# Side-chain replacements in a minibinder against a TsaA-like protein

The target is a bacterial TsaA-like domain-containing protein.

Target sequence: MAVTMHPIGTVRTDGAAPPRHWSVSEETGILDIAPEFARGLRDIQPGQHIVVLFHFHDSPGFTSDALVQTPPHKGVPLGVFSICSPRRPNPIGLSVLEVINVVDTHIHVKGVDMLDGTPILDIKPHITG

Starting binder sequence: MRRYYGYRIKRVKGRYKAIIYRSDENKNPERIEFNGGDTLKEAKRFVRIHIRILKERDREEDR

Predicted structure:
Amino acid sequence: MAVTMHPIGTVRTDGAAPPRHWSVSEETGILDIAPEFARGLRDIQPGQHIVVLFHFHDSPGFTSDALVQTPPHKGVPLGVFSICSPRRPNPIGLSVLEVINVVDTHIHVKGVDMLDGTPILDIKPHITG
Amino acid sequence: MRRYYGYRIKRVKGRYKAIIYRSDENKNPERIEFNGGDTLKEAKRFVRIHIRILKERDREEDR
Repeated sequence: MAVTMHPIGTVRTDGAAPPRHWSVSEETGILDIAPEFARGLRDIQPGQHIVVLFHFHDSPGFTSDALVQTPPHKGVPLGVFSICSPRRPNPIGLSVLEVINVVDTHIHVKGVDMLDGTPILDIKPHITG
Repeated sequence: MRRYYGYRIKRVKGRYKAIIYRSDENKNPERIEFNGGDTLKEAKRFVRIHIRILKERDREEDR
């Protein structure tokens, strides 16, 4: 039995090398949201932070060998659900981005760490405090 | 159908305002304004990406 998800839009950036992690990225981009979801964007405002769930559509295939990986910055083996590796059973990524503007169904954001054309699965508020 | 895309970026009170204008040969120009950010580089990047999105969507509609 498969679960099917339908992207709500795509991440758009001007296409340089892969960006740094969202926690240190200064890269800007636009979340190009399909017009049918426009009403869902009504309360997103500049200055907010949003959680963007996306598909690692260029991720390498996953095999059970990847259930434990050694991240380069950690140097010790960790289970895949304790790291953010794109090599995972369901290649879903998570980034926290700052909203700069909302222009129709185009969300201008900062902190982008995805490639141009990355499918967006969902957007949620980033609750702090 | 032929379409035209332009932009202007203005510095206003130490920030950058961006204006995208878009028209076709048969319609009045459309104007899209937004806060372009704190640097010219950021403002230009938002404009460039936004115009590219508009061009892609316009090509889809013109099919």

All structures and changes in binding described here are computed, and none has been checked by experiment.

## The third strand and the helix face

The first variant carries F34Y, on the binder's third strand, and ranks lower than the starting design, which remains the current lead. Both rings lie against target V103 and H108. With tyrosine, binder E42 gains contact with target T28, but binder H50 loses its packing against target I30 and V103 and its hydrogen bond to target H108. The added hydroxyl may therefore disturb the way the nearby helix sits.

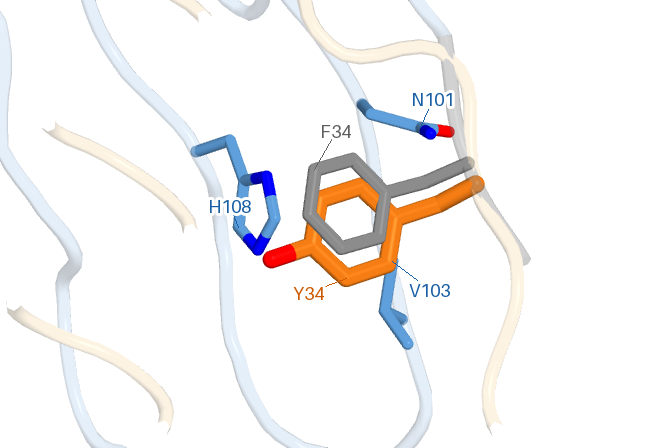
F34Y beside target N101, V103 and H108, with the old side chain in gray, the new one in orange and target residues in blue. Only one of the repeated predictions is pictured each time, with dashes for its possible hydrogen bonds; the text follows the consensus of the predictions, so the two can differ.

The helix replacements E42S, H50Q and R57E together give a better predicted binder, which becomes the current lead. S42 gives up a salt bridge with target K110 and only grazes target T28. Q50 no longer reaches target V103, but its amide preserves the histidine's hydrogen bonds to target H106 and H108, and it still rests on target I30. R57 forms a salt bridge with target D32, bonds to the backbone of target I33 and touches target P35, whereas E57 hydrogen-bonds to target H106 and sits near the like charge of D32. These contacts do not readily explain the gain, and no single replacement can be credited.

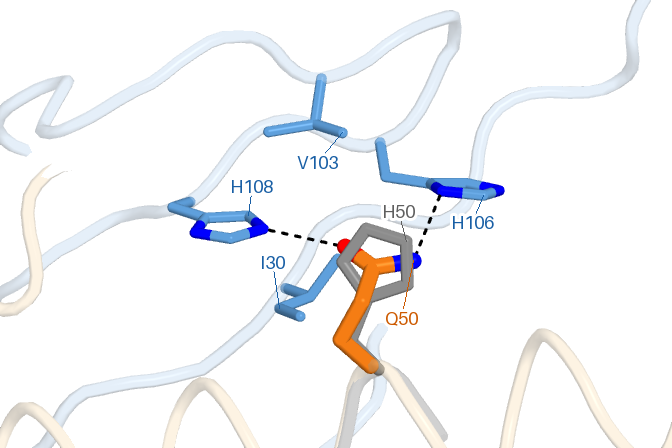
H50Q with target I30, V103, H106 and H108.

On the third strand, F34K has a strongly negative predicted effect. The phenylalanine covers target V103 and H108, while the lysine variant cannot be placed reliably on the target. A flexible, charged side chain is probably a poor substitute for a flat, nonpolar ring on this patch.

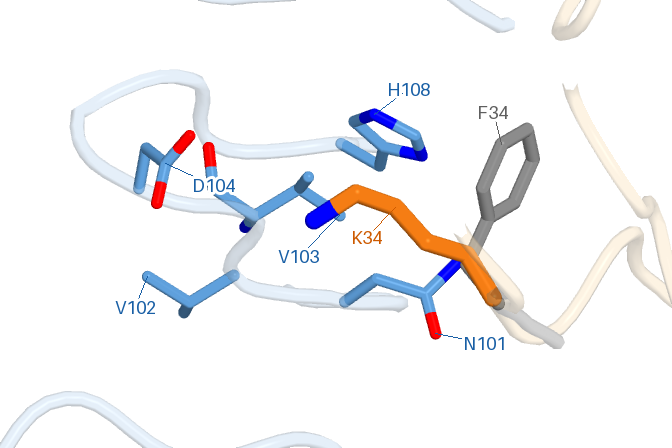
F34K overlaid on the current lead's pose, near target N101, V103 and H108.

A variant combining S42Q, F46D and Q50D in the helix ranks far lower than the current lead. No dependable model of its complex emerges. In the lead, S42 hardly engages the target, F46 lies against target T28, I100 and H108, and Q50 bonds to target H106 and H108. Burying carboxylates at 46 and 50 is plausibly costly, although the replacements are not separated here.

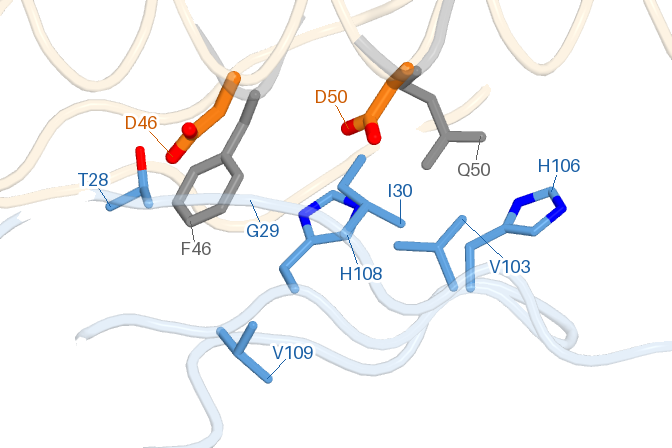
F46D and Q50D overlaid on the current lead's pose, near target T28, I30, H106 and H108.

## The first turns of the helix

The predicted effect of F46L is positive, and the replacement is carried forward. Leucine keeps the contacts with target T28 and H108 and exchanges target I100 for G29, while binder N35 now settles against target I100. The smaller, branched side chain may fit closer to the target strand while keeping the site nonpolar.

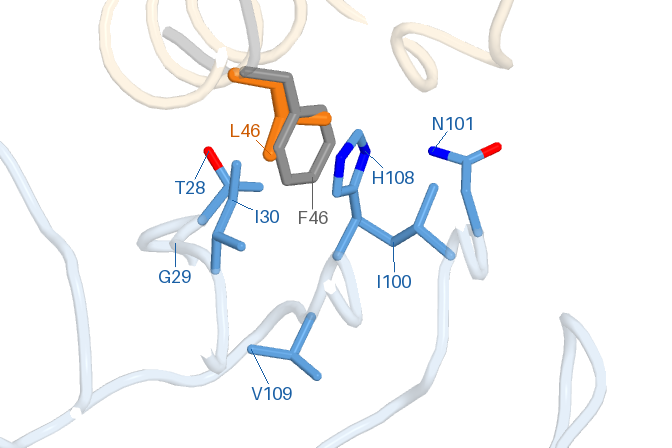
F46L among target T28, G29, I100 and H108.

S42E restores the starting residue and leaves the ranking essentially unchanged, so the current lead keeps serine. Where serine only brushes target T28, glutamate packs against it and recovers the salt bridge with target K110. The cost of drawing these charges out of water may cancel their attraction.

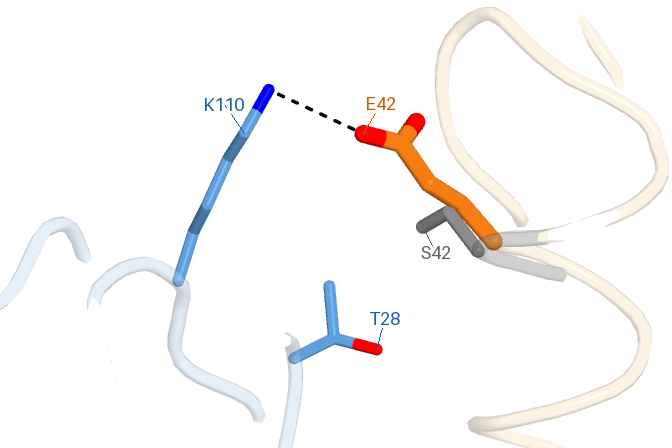
S42E with target T28 and K110.

At the same position, S42Q ranks higher and joins the current lead. Glutamine turns the marginal contact with target T28 into packing and a backbone hydrogen bond, and it also bonds to the backbone of target E26. Binder F34 meanwhile loses contact with target V103. Glutamine has about the reach of glutamate, so its advantage probably lies in the neutral amide, which can donate a hydrogen bond to a backbone carbonyl.

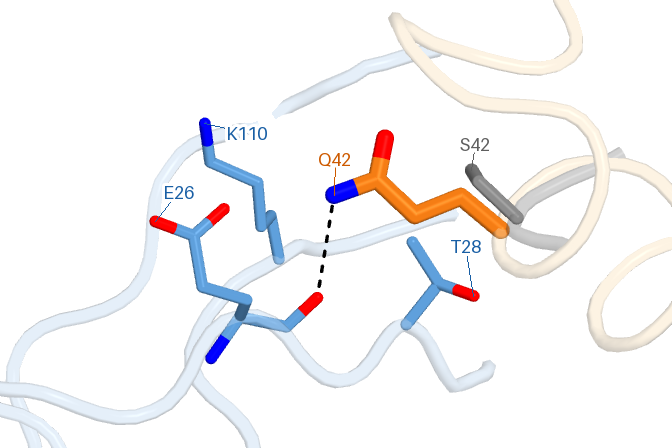
S42Q with target E26, T28 and K110.

## The middle of the helix and the sheet

The next variant combines A18V on the second strand, F34R on the third and I49L in the helix, and is a much poorer predicted binder. Its position on the target is uncertain. In the current lead, A18 makes no lasting target contact, F34 rests on target N101 and H108, and I49 fits against target R12, T13 and I30. A charge at 34 is a plausible cause, given the lysine result, but the other replacements may contribute.

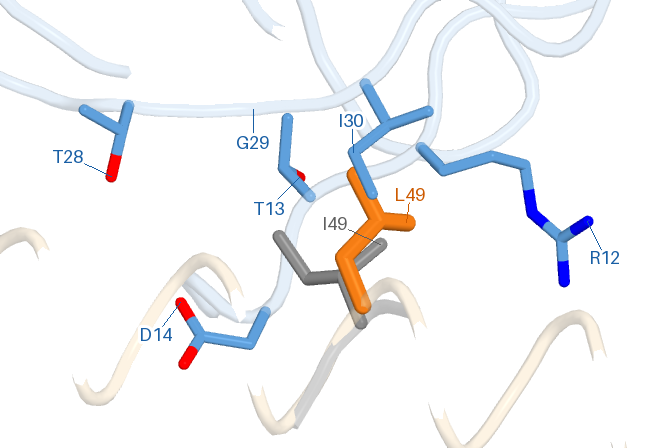
I49L overlaid on the current lead's pose, near target R12, T13, D14 and I30.

Q50N shortens a mid-helix side chain by one methylene group, and its predicted effect is strongly negative. Asparagine still touches target I30 but lacks glutamine's hydrogen bonds to target H106 and H108. Although binder I49 gains contact with target D14, binder F34 parts from target N101, binder I53 from target D32, and binder E57 from target H106. Because the amide group is the same, reach appears to be what matters.

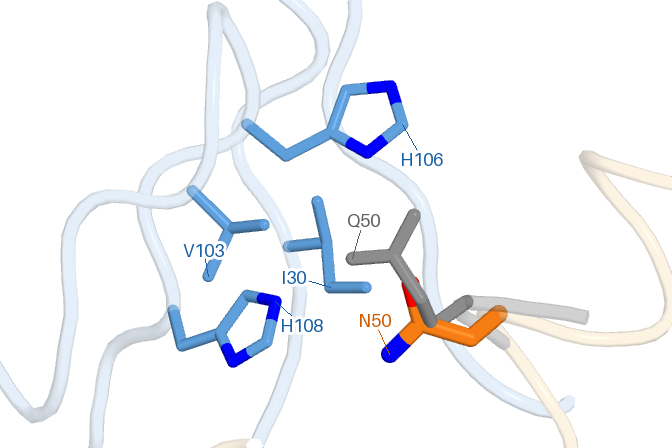
Q50N with target I30, V103, H106 and H108.

With K10R, on the first strand, the design ranks about level with the current lead, and lysine is retained. Neither side chain contacts the target consistently, and the positive charge is conserved, which fits a neutral result.

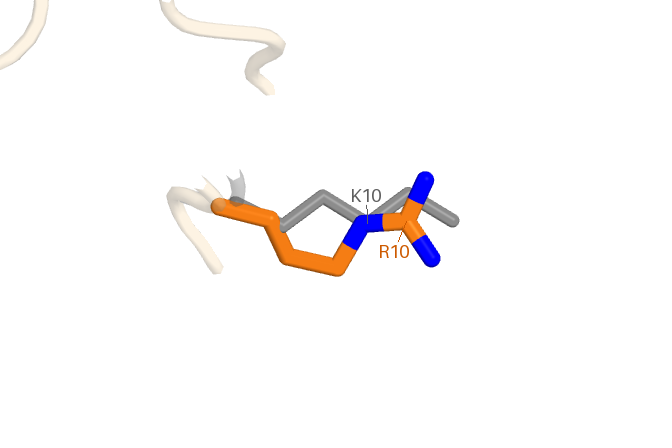
K10R, with no target residue near enough to be drawn.

R11K on the first strand, together with N35L and G36Q on the third, gives a far lower ranking. Position 11 has no stable target contact with either residue. N35 packs against target I100 and makes a backbone hydrogen bond to target N101, whereas L35 and Q36 merely skim I100. Binder F34 also loses target N101, and binder R45 loses target T28. The pattern suggests that the third strand sits less snugly against the target.

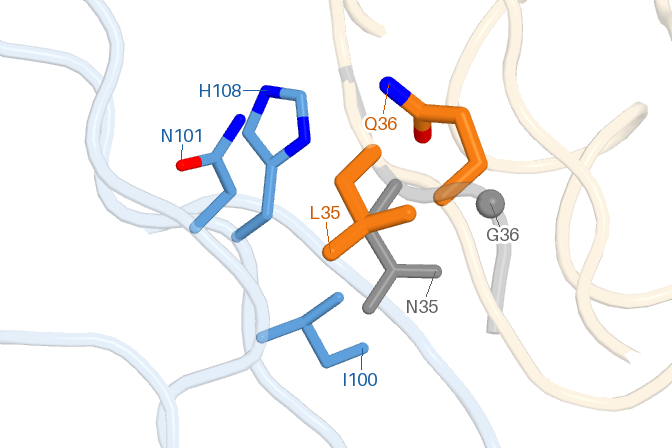
N35L and G36Q with target I100, N101 and H108.

G36Q alone also produces a much poorer predicted binder. Glycine has no persistent target contact, and glutamine adds a hydrogen bond to target H108. However, binder N35 comes away from target I100, and binder F34 shifts from target N101 to V103. Glycine may permit a backbone shape or close approach that its neighbours need. This replacement could account for the preceding result, though that does not show R11K or N35L to be harmless.

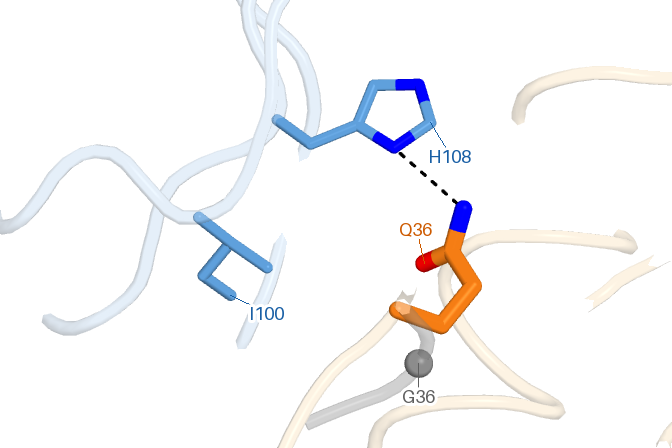
G36Q with target I100 and H108.

On the same strand, F34D ranks far lower than the current lead. The ring that lies against target N101 and H108 is gone, and no reliable bound arrangement is found. Since lysine and aspartate both fare badly here, the likely problem is the exchange of a nonpolar ring for a charge of either sign.

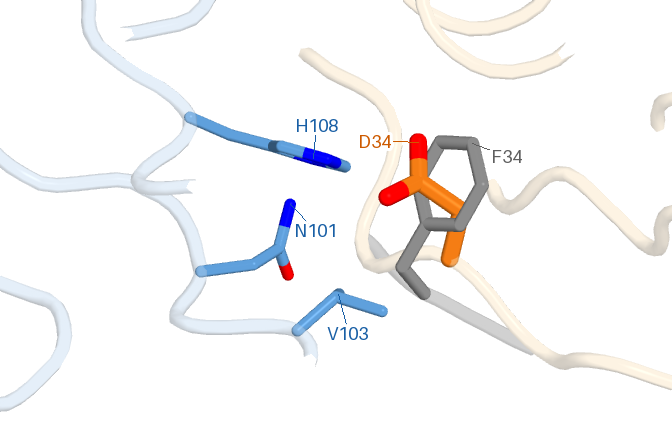
F34D overlaid on the current lead's pose, near target N101, V103 and H108.

## The length of the helix and the interface rim

For the helix replacements Q42L, L46Q and I53Q, the combined predicted effect is strongly negative. The variant has no well-defined placement, so only the old contacts offer guidance. Leucine at 42 cannot make a side-chain hydrogen bond to target E26. Polar amides also replace L46, which lies on target T28, G29 and H108, and I53, which lies on target R12, I30, D32 and H106. Reversing the polarity at any of these sites could be responsible.

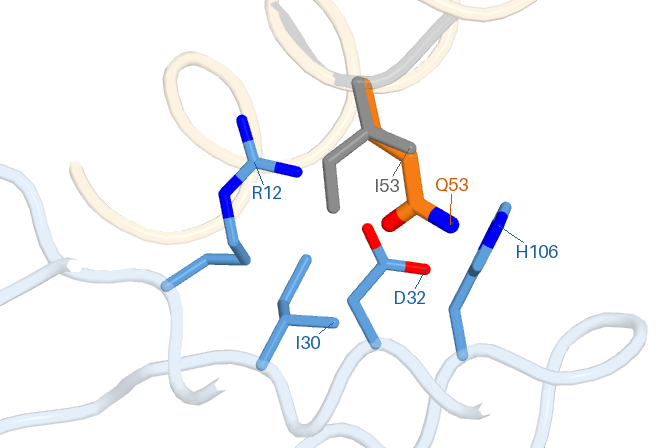
I53Q overlaid on the current lead's pose, near target R12, I30, D32 and H106.

Another helix variant, with L46E, I49L and E57P, is a far poorer predicted binder. Its complex cannot be modelled with confidence. Glutamate brings a charge to the site that L46 fills beside target G29, and leucine alters the branching that I49 presents to target R12, T13 and I30. Proline removes the E57 hydrogen bond to target H106 and may distort the helix. I49L is not tested alone, so its own effect is unknown.

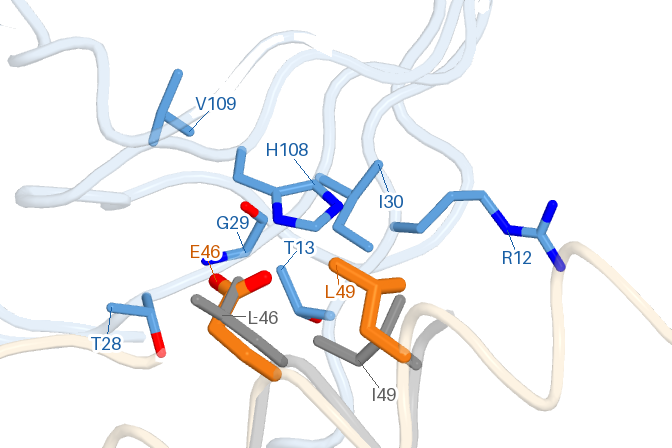
I49L and L46E overlaid on the current lead's pose, near target R12, T13, T28, G29, I30 and H108.

Combining N35G on the third strand, D38N in the following loop and R48M in the helix lowers the ranking sharply. This variant also lacks a trustworthy bound structure. In the current lead, N35 engages target I100 and N101, D38 lightly touches target K110, and R48 forms a salt bridge with target D14. Methionine cannot keep that bridge, and glycine removes a packing side chain and may loosen the strand, but their shares of the loss are unresolved.

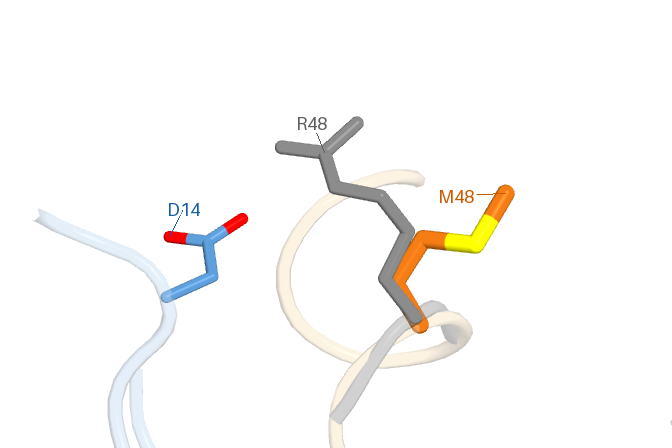
R48M overlaid on the current lead's pose, near target D14.

## The interface as a whole

The best design overall is the lead established by S42Q. It differs from the start by E42Q, F46L, H50Q and R57E, ranks far higher than the starting design, and has a confidently modelled interface.

Final binder sequence: MRRYYGYRIKRVKGRYKAIIYRSDENKNPERIEFNGGDTLKQAKRLVRIQIRILKEEDREEDR

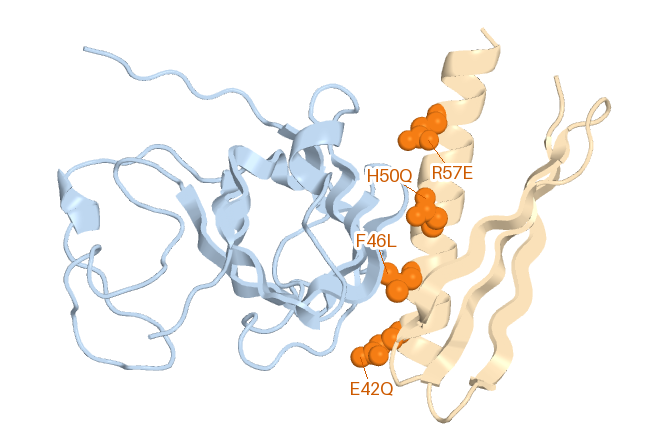
The final complex, with the target in pale blue, the binder in pale orange and the side chains that differ from the start as orange spheres.

The predictions favor a helix that lays nonpolar side chains across the target's strands. Binder position 46 prefers leucine to phenylalanine beside target T28, G29 and H108, while isoleucines at 49 and 53 cover target R12 and I30, though neither is varied alone. Neutral polar groups of sufficient length complete this face: glutamine at 42 reaches the target backbone at E26, and glutamine at 50 reaches target H106 and H108. On the binder's third strand, the favored arrangement is phenylalanine at 34, asparagine at 35 with its backbone bond to target N101, and glycine at 36.

Around this core, the model pairs binder R45 with target D14 and E27, binder R48 with target D14, binder R52 with target D116, and binder E56 with target R12. The individual value of these salt bridges is untested, and restoring one to target K110 brings no clear predicted gain. The predictions argue against a charge or an added hydroxyl at binder position 34, glutamine in place of glycine at 36, and a shorter amide at 50. On the weaker evidence of combined replacements, they also disfavor polar or acidic residues at 46, aspartate at 50, a polar residue at 53 and proline within the helix.